Designing a nanobody against a DUF3862 domain-containing protein

The surface this nanobody covers is made mostly of β-strands, where aliphatic side chains and tyrosines lie among serines and other polar residues. It belongs to a DUF3862 domain-containing protein from Eubacteriaceae, and the sequence shown may be just one domain of it.

Target sequence: MTKAQYDKITNGMTYDQVKQIIGSDGSKLSESTYKDAQGNTVNVQIFYWQGNGSSDSNANITFQGNTVASKSSYGLK

Starting nanobody: EVQLQASGGGLVQAGGSLRLSCAASRSLKGIIGGGWYRQAPGKQRELVASIVLRGSPFYPDSVKGRFAISRDNAENTVYLQMNSLKPEDTAVYYCNTFRGPGGEFWGQGTQVTVSS

Folding the sequences together gives this model.
């Protein structure tokens, strides 16, 4: 993943939209659930992409209910 | 071989506070995140907090504003501060950490019991 690709990712995007921007699948780091205030089960997934900088460069994207809820990165070019 | 240990549980009255710690048996390099989970008898394990590298912590609504996850960068230790505890928070609490692709580690749980 490049910094330009990372910067295009915004809250509310689906996984498929994110994959389209990056051009590849991420690696799932975590998948879990919780119950919301209405008793509905909400899925939370954290995905990892290798960055295009040094070997430590990466990006992590958290999806809540199949849409981007947050993102973080290190070392992207 | 790395083992995680969740600690800091116990019996507390409603409205009270506890701080849980998740420590590795040895230092782990390349940790990018972790989470806290809980499981009450007869229920499925549920996420209560997660944090990833430099990202904002995530909390479900049931604990948001009451629980705070934090990380000690020097010790690779993850904490969960639990405030305003309720009897429905009673559960075994588990932690995990994850490294880059393929590296998720789980610990044994610590019991939290909140009395009315």
């Amino acid at each position: 993943m490049t910094k330009a690709q990372y910067d295009k990712i915004t809250n509310g995007m689906t996984y498929d939209q994110v994959k389209q921007i990056i051009g590849s699948d991420g690696s799932k780091l975590s998948e879990s659930t919780y119950k919301d205030a209405q008793g509905n089960t909400v899925n939370v997934q954290i995905f990892y992409w290798q960055g295009n900088g040094s070997s430590d460069s990466n990006a992590n994207i958290t999806f809540q209910g199949n849409t981007v809820a947050s993102k973080s990165s290190y070392g992207l070019k | 071989e790395v083992q995680l240990q969740a600690s800091g549980g116990g019996l507390v009255q409603a409205g009270g506070s506890l701080r849980l710690s998740c420590a590795a048996s040895r230092s782990l390099k390349g940790i990018i995140g972790g989470g806290w989970y809980r499981q009450a008898p007869g229920k499925q394990r549920e996420l209560v907090a997660s944090i990833v590298l430099r990202g904002s912590p995530f909390y479900p609504d049931s604990v948001k504003g009451r629980f705070a996850i934090s990380r000690d960068n020097a010790e690779n230790t993850v904490y969960l501060q639990m405030n305003s505890l309720k009897p429905e928070d009673t559960a075994v609490y588990y932690c995990n950490t994850f490294r880059g692709p393929g590296g998720e580690f789980w610990g044994q749980g610590t019991q939290v019991t909140v009395s009315s």

Every structure here is a prediction, and every effect on binding is inferred from how the modelled interface scores, with nothing measured. Residues are numbered sequentially along each chain, not by an antibody scheme. Each mutant is made from and compared with the parent sequence, meaning the best design up to that point.

1. What happens when CDR3 takes R99E and P101L? The mutant is predicted to bind worse and is set aside. In the parent sequence, binder P101 rests against target S27 and Y48, while R99 has no consistent partner. The mutant cannot be placed reliably on the target. Losing the rigid proline or reversing the charge could be responsible.

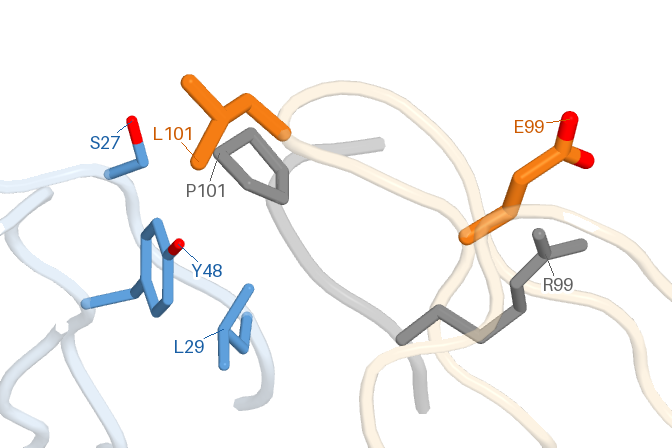
Binder edits P101L and R99E with target S27, L29 and Y48, showing old side chains in gray, new ones in orange and target residues in blue. Only one of the repeated predictions is pictured each time, with dashes for its possible hydrogen bonds; some don't hold up in repeat predictions, and the text doesn't count them.

2. How does V52F in CDR2 fare? It scores above the parent sequence and is carried forward. Valine touches only target I46, whereas phenylalanine also reaches target L29 and N60, suggesting that the ring fills space across the strands. The framework contacts shift too: binder L47 trades a backbone hydrogen bond with target T33 for one with S32, and the backbone of binder D61 bonds to target Y34 and Q64.

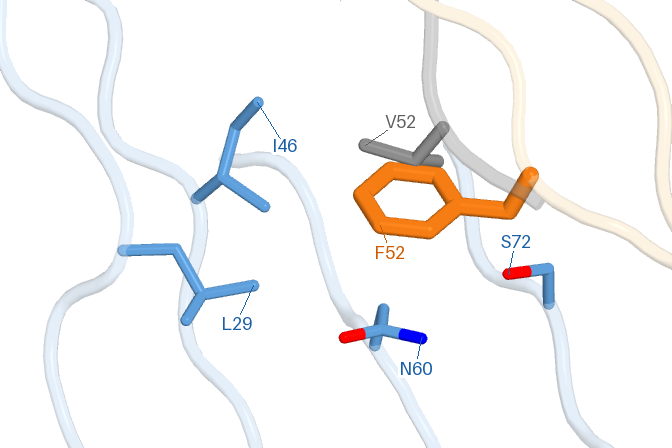
Binder edit V52F with target L29, I46, N60 and S72.

3. What follows from L53R in CDR2 with F98H in CDR3? This mutant is predicted to bind better, and both edits stay. Binder L53 has no consistent contact in the parent sequence, but arginine forms a salt bridge with target D56 and lies against target Y74. Histidine keeps phenylalanine's contact with target L29 while giving up S30 and I46. The charge pair is a plausible source of the gain, though the edits are not separated.

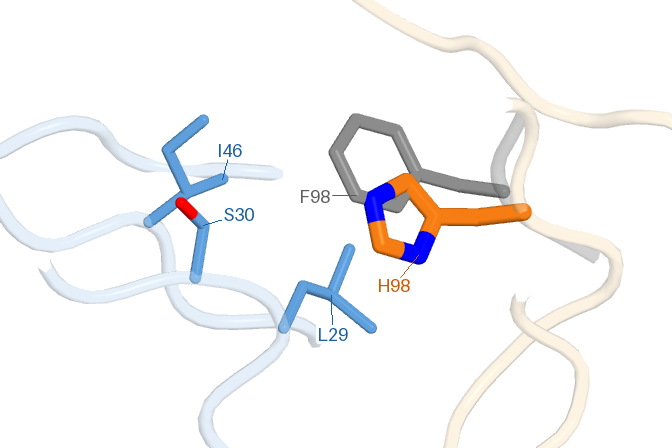
Binder edit F98H with target L29, S30 and I46.

4. What do G33V in CDR1 and S56D in CDR2 do together? They are expected to help greatly, and the mutant becomes the parent sequence. Valine grazes target L29, where glycine has no steady contact. Binder S56 only brushes target S70, whereas aspartate hydrogen-bonds to target S72. Binder R53 also gains a hydrogen bond to target Y74, and binder R54 one to the backbone of target S73. Either edit may be settling CDR2 against this polar strand.

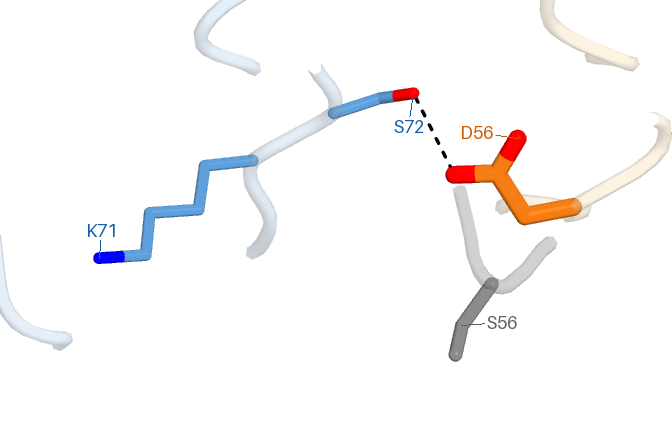
Binder edit S56D with target K71 and S72.

5. How does the CDR2 pair R53Q and F58Y compare? It scores far below the parent sequence and is dropped. Glutamine still lies against target Y74 and bonds to target N58, but lacks arginine's salt bridge and its hydrogen bond to Y74. Tyrosine bonds to target Q64 while losing phenylalanine's contacts with target A69 and S70, and binder D61 loses its backbone bond to that glutamine. The new bonds apparently cannot repay these losses.

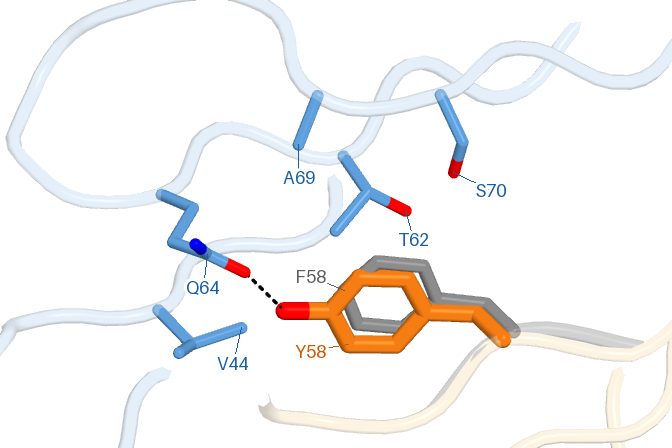
Binder edit F58Y with target V44, T62, Q64, A69 and S70.

6. What comes of I32T in CDR1 with R53L and F58L in CDR2? Predicted binding is much worse, so none is kept. The edits replace the binder's isoleucine against target Y48, its arginine paired with target D56, and its ring over target V44, T62, A69 and S70. No dependable model of the complex emerges, so the loss cannot be apportioned.

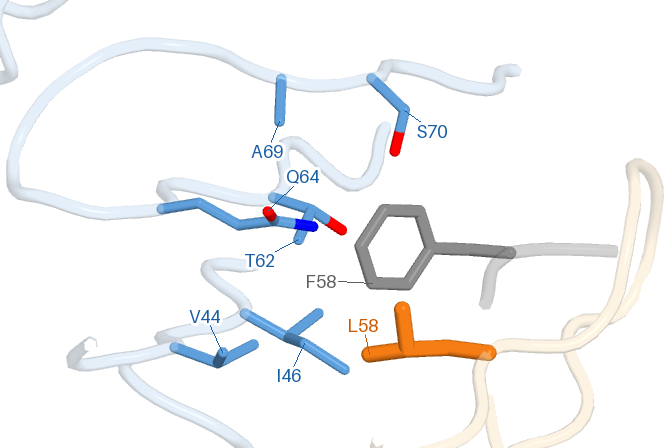
Binder edit F58L with target V44, T62, A69 and S70.

7. Where do I32V in CDR1 and F52S in CDR2 leave the design? It scores about level with the parent sequence, which is retained. Valine keeps isoleucine's contact with target Y48 and adds N58 and N60. Serine replaces the ring's packing against target I46, N60 and S72 with a hydrogen bond to S72. These changes may offset each other, so in this combination the ring appears dispensable.

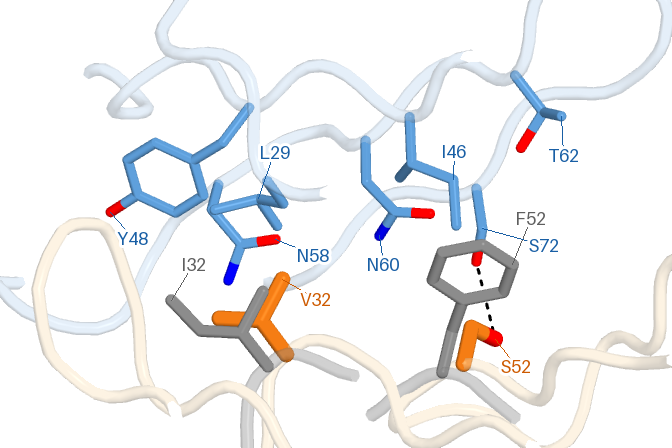
Binder edits I32V and F52S with target I46, Y48, N58, N60 and S72.

8. What is the effect of R53W alone in CDR2? It is expected to hurt badly, and arginine stays. Tryptophan lies against target D56 and Y74 but makes neither the salt bridge to the first nor the hydrogen bond to the second. As a single edit, this is good evidence that the site favors arginine's charge and hydrogen bonding over bulk alone.

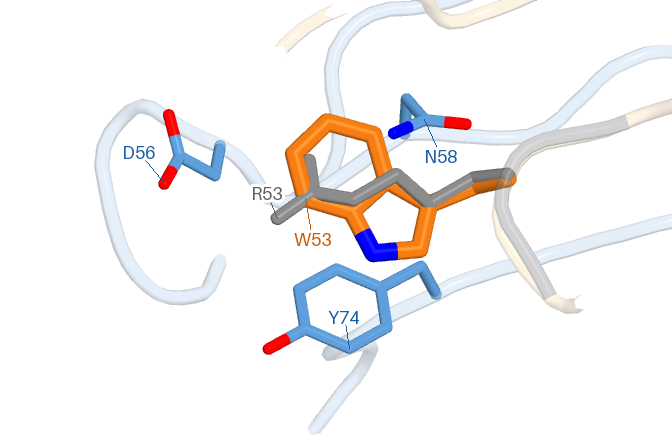
Binder edit R53W with target D56, N58 and Y74.

9. How do F52W in CDR2 and H98F in CDR3 turn out? The mutant is predicted to bind far worse and is discarded. Tryptophan keeps phenylalanine's partners and adds a hydrogen bond to target N60. Binder F98 touches target L29 and S30 but lacks histidine's bond to the L29 backbone. Meanwhile binder R53 loses its salt bridge, and binder R54 and D56 their hydrogen bonds. The larger ring may displace CDR2, although neither edit is tested alone.

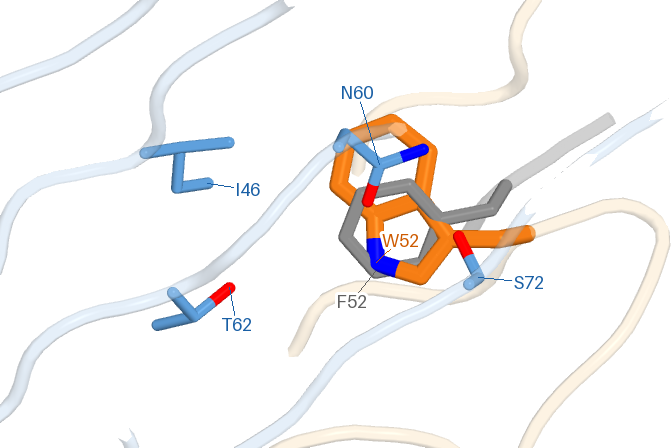
Binder edit F52W with target I46, N60, T62 and S72.

10. What results from R54S and P57T in CDR2 with G103E in CDR3? Together they are expected to help, and all three enter the parent sequence. Serine hydrogen-bonds to target S72, replacing arginine's bond to the backbone of target S73. Binder R53 gains packing against target D56, and binder D56 against target S72. Binder positions 57 and 103 have no regular contact before or after, so any contribution from them is probably indirect.

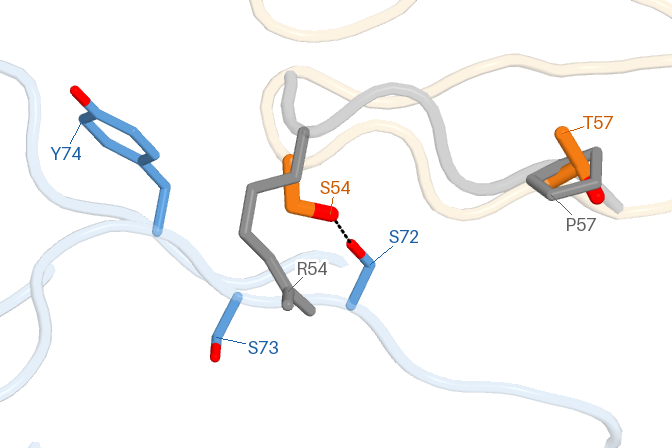
Binder edits R54S and P57T with target S72, S73 and Y74.

11. What about F52I in CDR2 with E104D in CDR3? This mutant scores far below the parent sequence and goes no further. Binder F52 spans target I46, N60 and S72, while binder E104 only skims target L29. The mutant has no reliable placement. A β-branched isoleucine may fit poorly where the flat ring lies, but the shorter acid could also contribute.

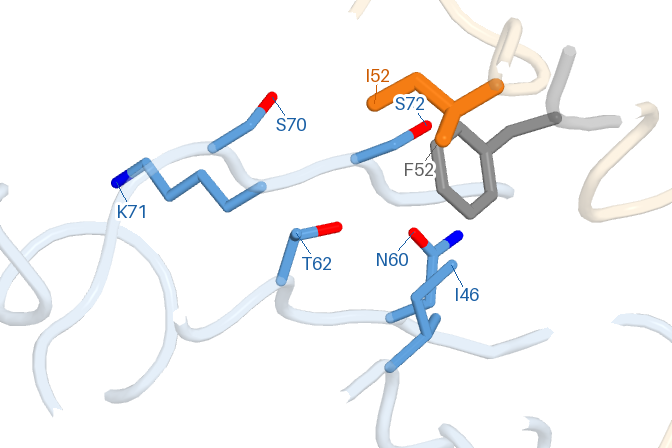
Binder edit F52I with target I46, N60, T62 and S72.

12. How does the design respond to S54W in CDR2? It is predicted to bind worse, so serine remains. Tryptophan exchanges serine's hydrogen bond to target S72 for one to the backbone of S73, and leans on target Y74. Binder R53 and D56 each lose some packing. Similar losses need not always matter, so the contacts explain this result only in part.

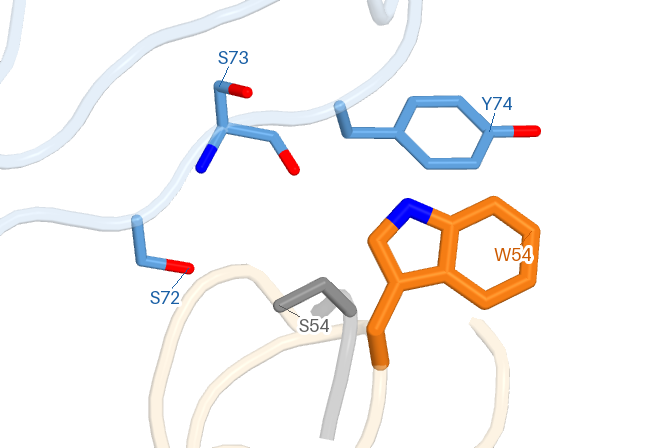
Binder edit S54W with target S72, S73 and Y74.

13. What do R53S in CDR2 and H98N in CDR3 bring? They are expected to hurt and are not adopted. Serine scarcely reaches target N58 and Y74, and arginine's salt bridge and hydrogen bond disappear. Asparagine still touches target L29 but lacks histidine's bond to its backbone. Both side chains seem too short to preserve these polar links.

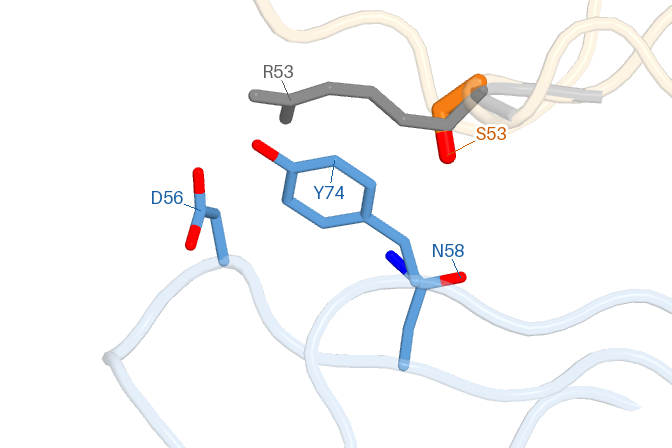
Binder edit R53S with target D56, N58 and Y74.

14. How do L28V and I31M in CDR1 fare with G100T in CDR3? Predicted binding is essentially unchanged, and the parent sequence stands. None of these positions holds a steady contact with either its old or new residue, which probably explains the tolerance. Binder F58 loses touch with target A69 at no evident cost.

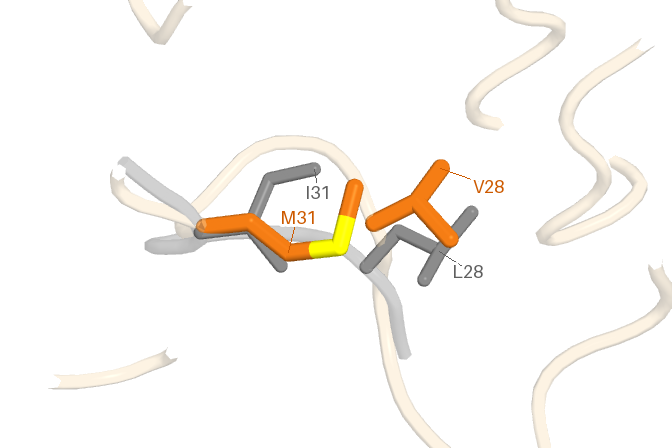
Binder edits L28V and I31M, with no target residue near enough to draw.

15. What happens with L28V and K29S, both in CDR1? The mutant scores about the same as the parent sequence and does not replace it. Neither position engages the target before or after, so the lysine's charge seems to contribute little. Binder R53 loses some packing against target D56 but keeps the salt bridge.

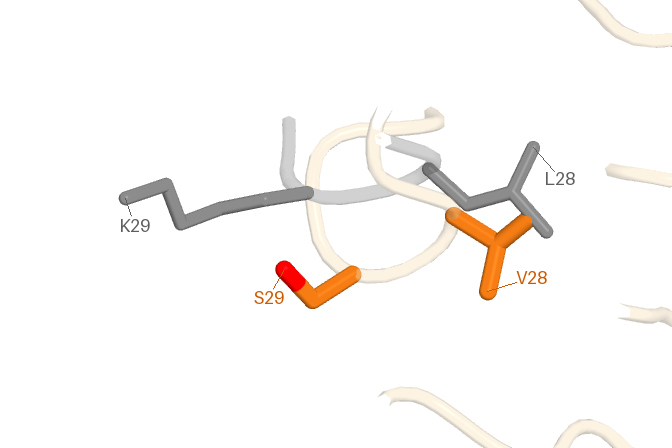
Binder edits L28V and K29S, with no target residue within drawing range.

16. What is the outcome of V33K in CDR1 with S54L in CDR2? The pair is expected to make little difference, and the parent sequence is kept. Lysine lies against target I46, whereas valine just grazes target L29. Leucine swaps serine's hydrogen bond to target S72 for contact with Y74. Binder R53 and D56 lose some packing, and binder Q44 its bond to target T33. The new contacts may balance those losses.

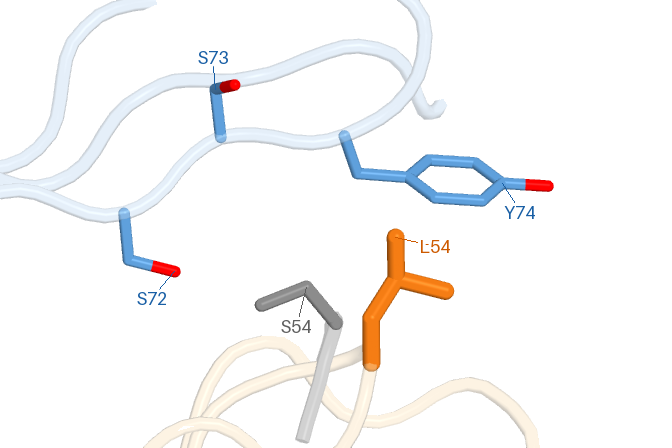
Binder edit S54L with target S72, S73 and Y74.

17. How does I32Q in CDR1 combine with S54R and D56S in CDR2? The mutant scores below the parent sequence and is set aside. Glutamine gives up isoleucine's contact with target Y48 and bonds to target N58 and the backbone of target D56. Arginine reaches the backbone of target S73 and the side of Y74. Binder positions 54 and 56 both lose their hydrogen bonds to target S72, and binder F52 leaves target I46, which together may outweigh the gains.

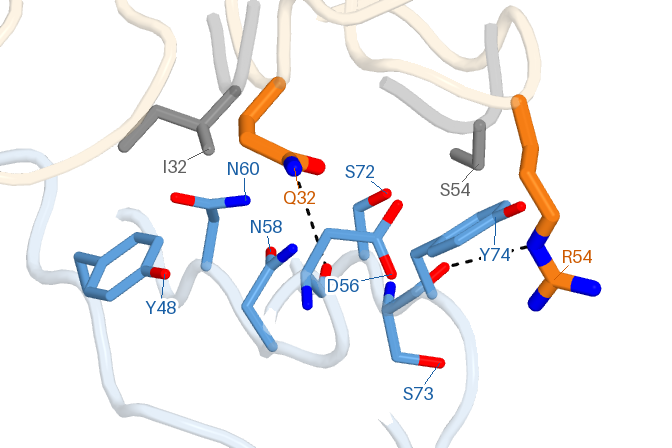
Binder edits I32Q and S54R with target Y48, D56, N58, S72, S73 and Y74.

18. What follows when CDR2 takes S50A, F52I and R53Y? The mutant is predicted to bind much worse, and the parent sequence stays. Binder S50 only brushes target I46, but F52 packs across the strands and R53 pairs with target D56. The mutant's position on the target is uncertain. Losing the ring and the charge is a likely cause, consistent with earlier mutants.

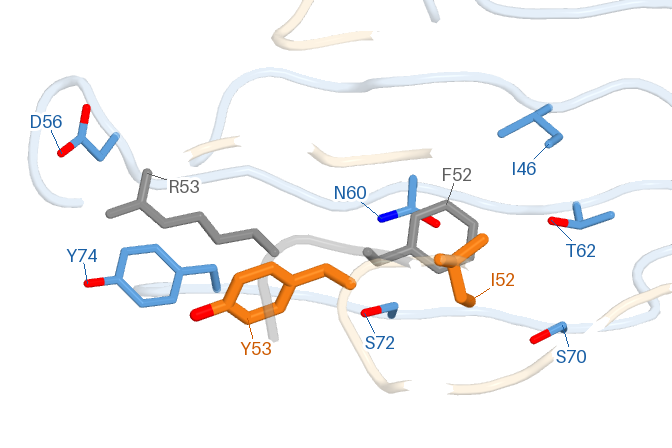
Binder edits F52I and R53Y with target I46, D56, N60, S72 and Y74.

The best design overall is mutant 10, which carries G33V, V52F, L53R, R54S, S56D, P57T, F98H and G103E. It is predicted to bind far better than the starting nanobody, and its interface is modelled with confidence.

Final nanobody: EVQLQASGGGLVQAGGSLRLSCAASRSLKGIIVGGWYRQAPGKQRELVASIFRSGDTFYPDSVKGRFAISRDNAENTVYLQMNSLKPEDTAVYYCNTHRGPGEEFWGQGTQVTVSS

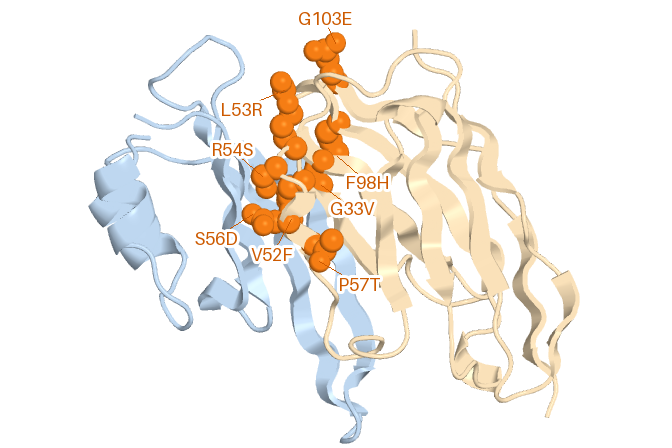
The final complex, with the target in pale blue, the binder in pale orange and side chains that differ from the start as orange spheres.

For this target, the predictions favor an interface led by CDR2. The clearest preference is arginine at binder position 53, pairing with target D56 and bonding to target Y74. Phenylalanine at binder 52 covers target I46, N60 and S72, although serine is tolerated alongside I32V. Serine at binder 54 and aspartate at binder 56 both hydrogen-bond to target S72, with leucine at 54 tolerated alongside V33K. Phenylalanine at binder 58 covers target V44, T62, Q64 and A69.

Around this core, the favored design places binder H98 at the backbone of target L29, and the nonpolar binder residues I32 and P101 against target Y48. The framework also takes part, with Y37, Q44, L47 and D61 hydrogen-bonding to target S30, T33, S32 and Q64, respectively.

The predictions argue against replacing binder R53 or putting tryptophan at binder 54. They also disfavor isoleucine or tryptophan at 52 and tyrosine or leucine at 58, though those appear only with other edits. An added contact is not enough by itself: several mutants gain hydrogen bonds yet score below the parent sequence while losing the links to target D56 or S72.